A binder for the DUF4352 domain-containing protein from Flexivirga has a chemical problem to solve: the site mixes exposed aromatic rings with charged side chains and glycine-rich backbone. Covering the rings sheds water favorably, but any polar group buried along the way needs a new partner. All structures and effects described here are computed predictions, plausible but unverified.

Target sequence: MINGDSSGKFKLAVKSMVKAPASAYAAANLNKSNGTLYYVNFDVTNLGGSKYGFHPTSVNMFELRPVFGASQKGRTGGAPLQDMPGCKAGSYTNMSVGQTASACYFYQITGPAPTQVMWYDFTTKIVWSK

Starting binder, a 70-residue helical miniprotein: GPVTEKELYKLAKEAIAIANKIKDPKIKSLMVKLAANIYGKALDPNPKIQKSVKPELKTLIKVIEALAKQ

Structure prediction before any mutation:
Amino acid sequence: MINGDSSGKFKLAVKSMVKAPASAYAAANLNKSNGTLYYVNFDVTNLGGSKYGFHPTSVNMFELRPVFGASQKGRTGGAPLQDMPGCKAGSYTNMSVGQTASACYFYQITGPAPTQVMWYDFTTKIVWSK
Amino acid sequence: GPVTEKELYKLAKEAIAIANKIKDPKIKSLMVKLAANIYGKALDPNPKIQKSVKPELKTLIKVIEALAKQ
């Protein structure tokens, strides 16, 4: 359970972190020289208390991200506005309390492949390992 | 990052909180994505790139505030 302030409470389940297909770079208008593109697929369950409605994008992509080691440089990618190969755009329709939705974020990272995903808000850290 | 990273995190969270008030879901999503992308530059080891984050986030907040009034 994560307390997301104005986003309310929610539950995260990281399902996978995979290397994106080559076609994804053009879809996201990304330069391959800035690093390898990875998808993080997750499920999110609305546990209530949101101030402005709850969507999959209420999970901020700078709080949910791969763990970077000393030899890695990371950039946030984004939530796709339209589907990308292997990374579906999340719905912007409000989720009911108790509802679960799937979403995908993408990240461009230099150096070795990351092996962990974290949720980190400078107070609470939760880690998922491959 | 040190104290500066946490300050930039708070600015990005402020931008997101204001962006969530935008009625148009596509514009809201774009502003959220932009805030996150600018904050992601704080993770770049190049200090010149890191220095651009605060003024870019402050400018984005002004844009988002204007959009949220519409």

Each variant is compared with the parent, the best design up to that point. Edits are always in the binder.

Is the variant with L to F at position 30 and L to E at position 43 predicted to bind more strongly? No, it appears comparable. In helix 2, F30 rests against target L81, which leucine only grazed, while E43 trades a nonpolar contact with target F68 for a salt bridge to target R75. Gains and losses may cancel. The parent stays.

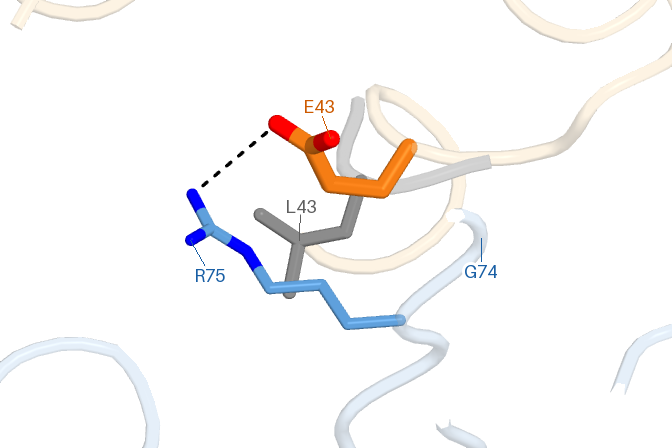
L to E at position 43 near target G74 and R75, with the old binder laid onto the new pose, the old side chain gray, the new one orange and target residues blue. In every panel, a dashed line is a polar contact in that particular model; a bond that most other predictions lack is treated as absent in the text.

Following N to Y at position 20 and V to T at position 32, how does the binder compare? It is predicted to bind comparably. Y20, in helix 1, meets target Y52 just as asparagine did. T32 brushes target Y92, but binder P25 loses that ring, so little seems gained. Neither edit is kept.

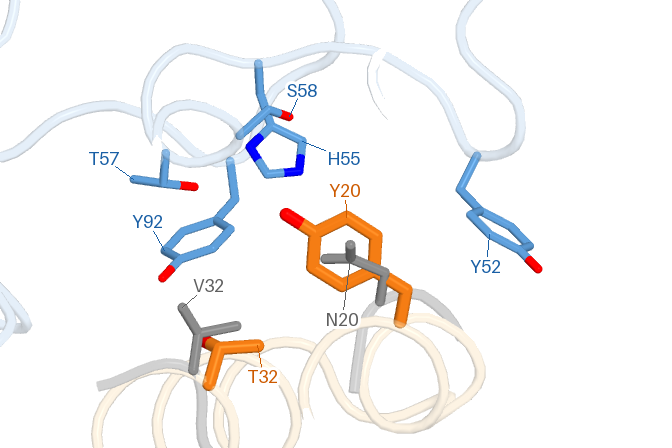
N to Y at position 20 and V to T at position 32, with target Y52, H55 and Y92.

Are E to H at position 5 and K to F at position 21 harmful or helpful to the complex? Very harmful, by prediction. In the parent, these helix 1 residues touch target F122 and Y52 respectively. The variant has no reliable placement on the target, so neither edit can be singled out, and both are dropped.

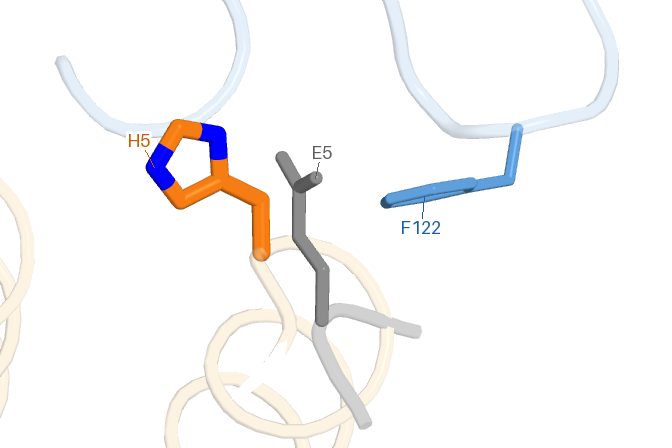
E to H at position 5, with target F122.

Tighter or looser binding after Y to P at position 9 and A to K at position 36? Much looser, as modelled, with no dependable binding mode. Binder Y9 contacts target F62, E63, D121 and F122 and hydrogen-bonds to E63, while binder A36 lies against target M61 and F62. Proline removes the ring and disrupts helices, and lysine may crowd a tight spot. Either could be responsible, and the parent stays.

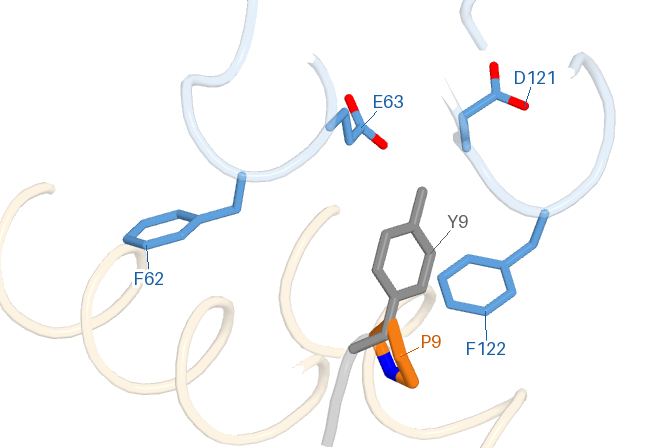
Y to P at position 9, with target F62, E63, D121 and F122.

Is E to I at position 5 bad news for binding? No, the prediction is neutral. Isoleucine gives up glutamate's contact with target F122 and finds no lasting replacement, suggesting that this contact matters little here. The parent keeps E5.

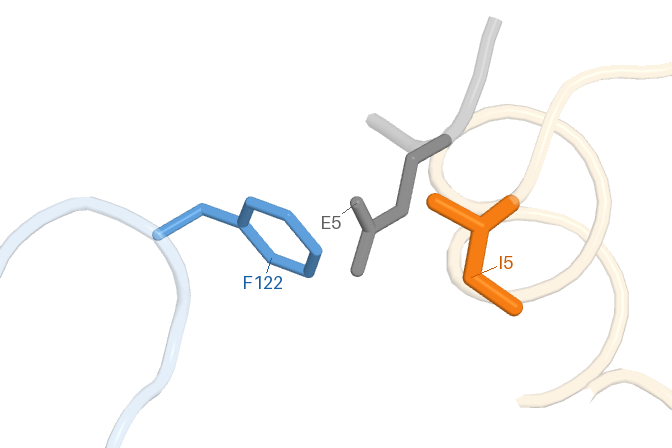
E to I at position 5, with target F122.

If we introduce K to R at position 13 and Y to A at position 39, does binding go down? No, it is expected to hold steady. R13 preserves lysine's salt bridge to target E63 and adds one to target D5, though it leaves target F62. A39 still touches F62, so a ring seems dispensable in this combination. Neither edit is carried forward.

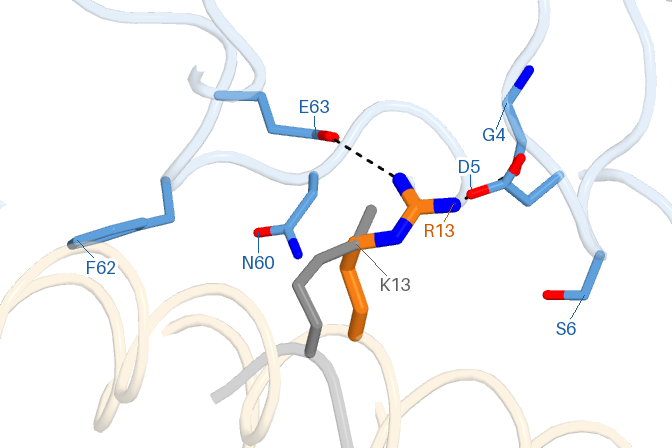
K to R at position 13, with target D5, F62 and E63.

Is the variant with S to D at position 29 and Y to F at position 39 predicted to bind more strongly? Yes, it appears to. Serine lay against target Y92, whereas D29 hydrogen-bonds to target H55 and touches S91. F39 stays on target F62 without tyrosine's hydroxyl. Binder E5 also gains a salt bridge to target R65, and binder K33 a hydrogen bond to the backbone of target G90. The two edits share the credit, and this becomes the parent.

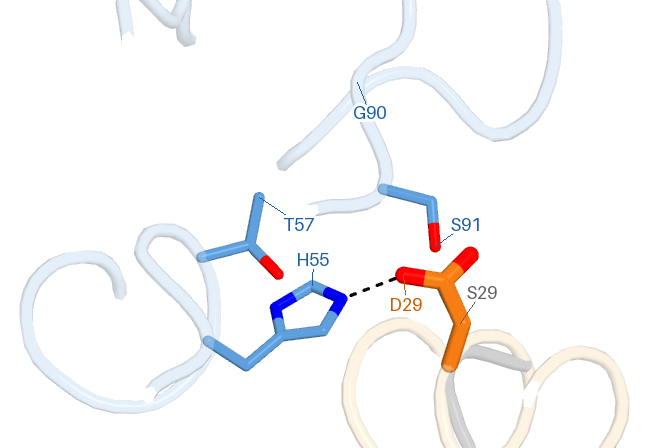
S to D at position 29 with target H55, G90 and S91, the old binder laid onto the new pose.

Following A to G at position 35, how does the binder compare? It is predicted to bind better, and becomes the parent. Neither residue makes lasting contact with the target. Binder A12, K13 and I16 leave target F62, while binder E5 reaches it and binder L43 reaches target Y107. Glycine usually destabilizes helices, but removing a methyl group may let this one settle differently.

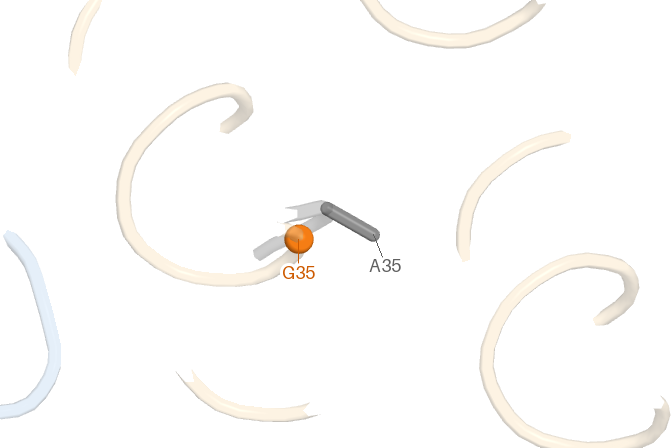
A to G at position 35, with no target residue close enough to draw.

Is L to A at position 43 harmful or helpful? Strongly harmful, the model predicts. Leucine, late in helix 2, reaches target G74 and Y107. Alanine touches only target R75, and neighboring binder D44 loses its salt bridge to that arginine. Since glutamate was tolerated in an earlier pair, side-chain length may matter more than strict hydrophobicity. L43 stays.

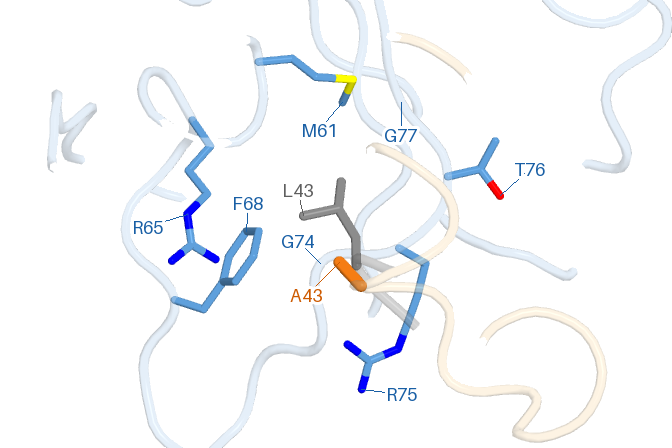
L to A at position 43, with target F68, G74 and R75.

Tighter or looser after F to Y at position 39? Much looser, by prediction. Phenylalanine contacts target N60 and F62, but tyrosine keeps only F62. Binder A12 and I16 return to that ring, while binder V32 loses target T57 and binder L43 loses target Y107. The hydroxyl probably fits poorly in this arrangement, suggesting that its removal contributed to the earlier gain. F39 stays.

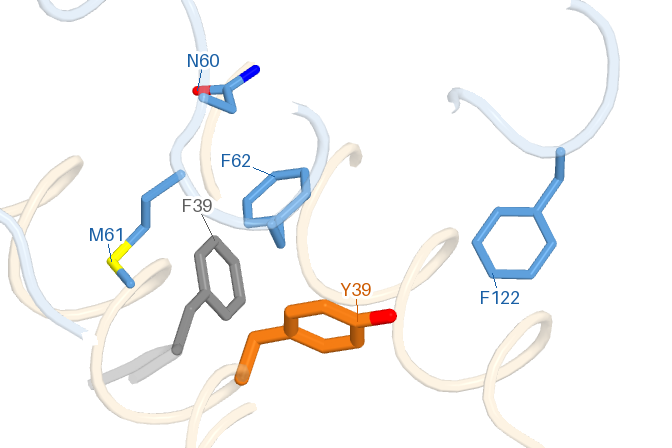
F to Y at position 39, with target N60, M61 and F62.

Are Y to I at position 9 and E to Q at position 14 bad news for binding? Yes, predicted binding suffers badly, and no trustworthy complex emerges. Binder E14 has no lasting target contact, so the likelier cause is losing Y9: isoleucine offers neither a ring for target F62 and F122 nor a hydrogen bond for target E63. The parent stays.

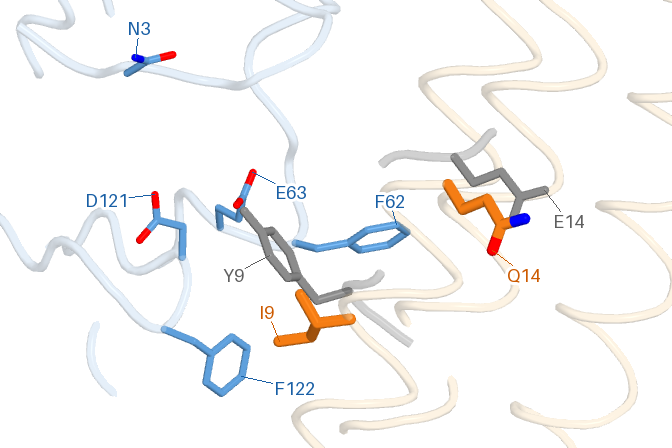
Y to I at position 9 and E to Q at position 14, with target F62, E63, D121 and F122.

If we introduce K to Y at position 13 and E to D at position 65, does binding go down? Yes, it is expected to drop sharply, and the binder's placement becomes uncertain. Tyrosine cannot replace lysine's salt bridge to target E63. That is the likelier problem, since binder E65, in helix 3, makes no regular target contact. Both edits are discarded.

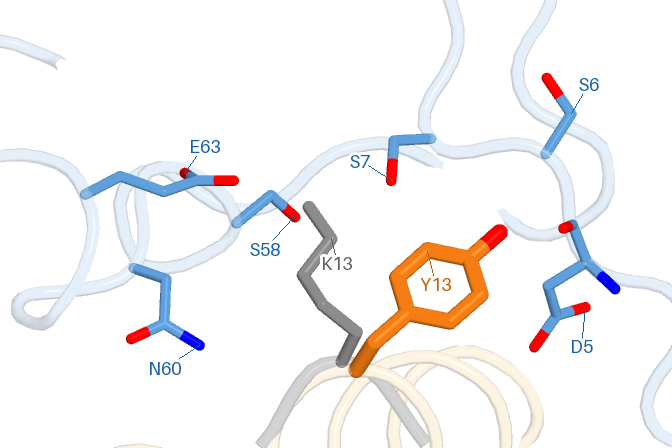
K to Y at position 13 with target D5, N60 and E63, the variant laid onto the earlier design's pose.

Is the variant with K to L at position 21 and E to V at position 65 predicted to bind more strongly? No, it appears far weaker. L21 touches target Y52 as lysine does in the parent, and position 65 remains out of contact. Binder A12 gains target F62 and binder L43 loses target G74, but such small shifts do not explain the drop. The parent stays.

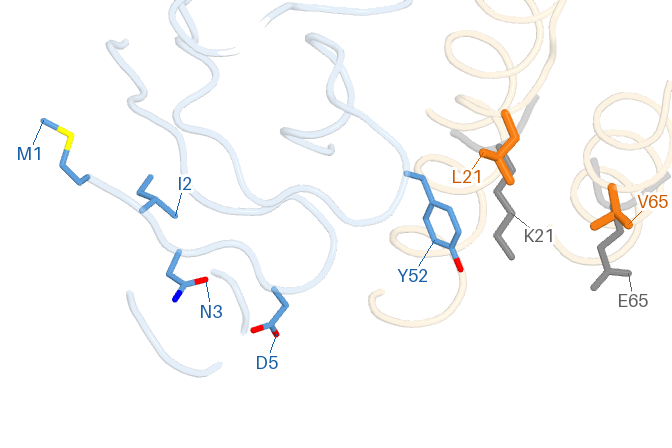
K to L at position 21 and E to V at position 65, with target D5 and Y52.

Following I to A at position 16 and A to D at position 36, how does the binder compare? It is predicted to bind far better. Isoleucine lay against target N60, which A16 only skims. D36 keeps alanine's contact with target M61 and adds hydrogen bonds to N60 and the M61 backbone. Shrinking position 16 may make room for a carboxylate that suits these donors, though neither edit is tested alone. This becomes the parent.

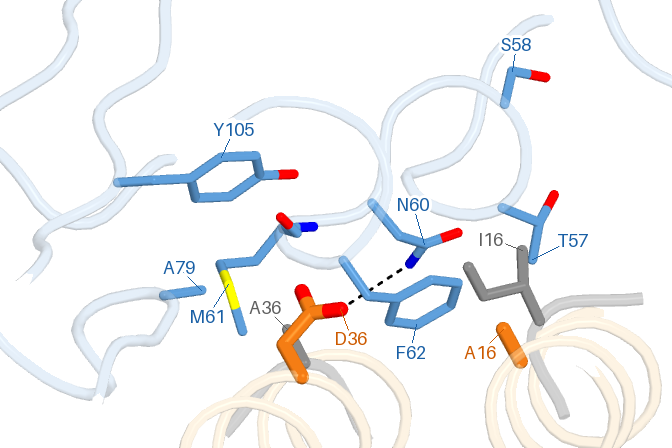
I to A at position 16 and A to D at position 36, with target T57, N60, M61 and F62.

Is G to A at position 35 harmful or helpful? Very harmful, as computed. Position 35 still makes no lasting target contact, yet binder G40 loses its backbone hydrogen bond to target G77, and binder L43 leaves target R65. The restored methyl group probably shifts how helix 2 sits. G35 stays.

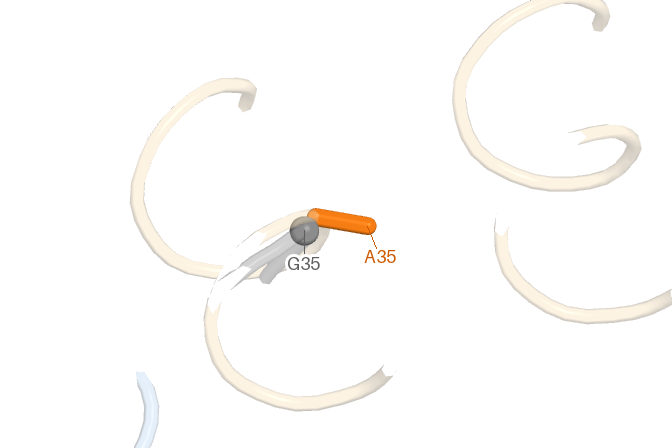
G to A at position 35, with no target residue near enough to show.

Tighter or looser after K to A at position 13? Much looser, the model predicts, with no reliable docked arrangement. Here lysine forms a salt bridge to target E63, hydrogen-bonds to the backbone of target T57 and lies against target F62. Alanine lacks both the charge and the reach, and this lone edit suggests that K13 is an anchor. The parent stays.

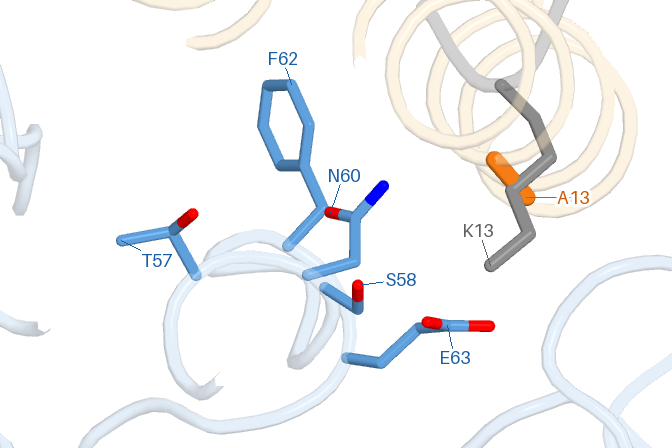
K to A at position 13, with target T57, F62 and E63.

The best design overall carries A16, D29, G35, D36 and F39. It has a confidently modelled interface and is predicted to bind far better than the start.

Final sequence: GPVTEKELYKLAKEAAAIANKIKDPKIKDLMVKLGDNIFGKALDPNPKIQKSVKPELKTLIKVIEALAKQ

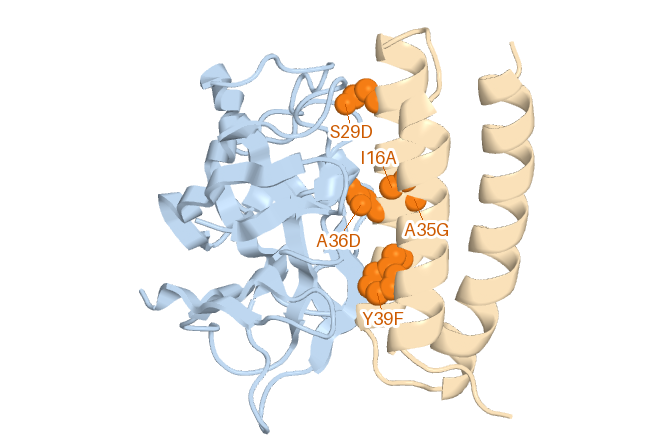
The whole final complex, with the target pale blue, the binder pale orange and side chains that differ from the start as orange spheres.

The predictions favor a binder that surrounds target F62 and satisfies the polar groups beside it. In helix 1, that means tyrosine at position 9 and a long, positive side chain at 13, both engaging target E63. In helix 2, they favor aspartate at 36 for target N60 and M61, paired with alanine at 16, along with phenylalanine at 39 and a side chain as long as leucine at 43. Glycine at 35 appears to help indirectly, supporting backbone contact between binder G40 and target G77. D29 is less certain, since it makes no lasting contact in the final complex.

The predictions argue against losing the charge at 13, shortening 43, or restoring the methyl at 35 or the hydroxyl at 39. Replacing Y9 or putting a hydrophobic residue at 21 also looks risky, though those edits appear only in pairs.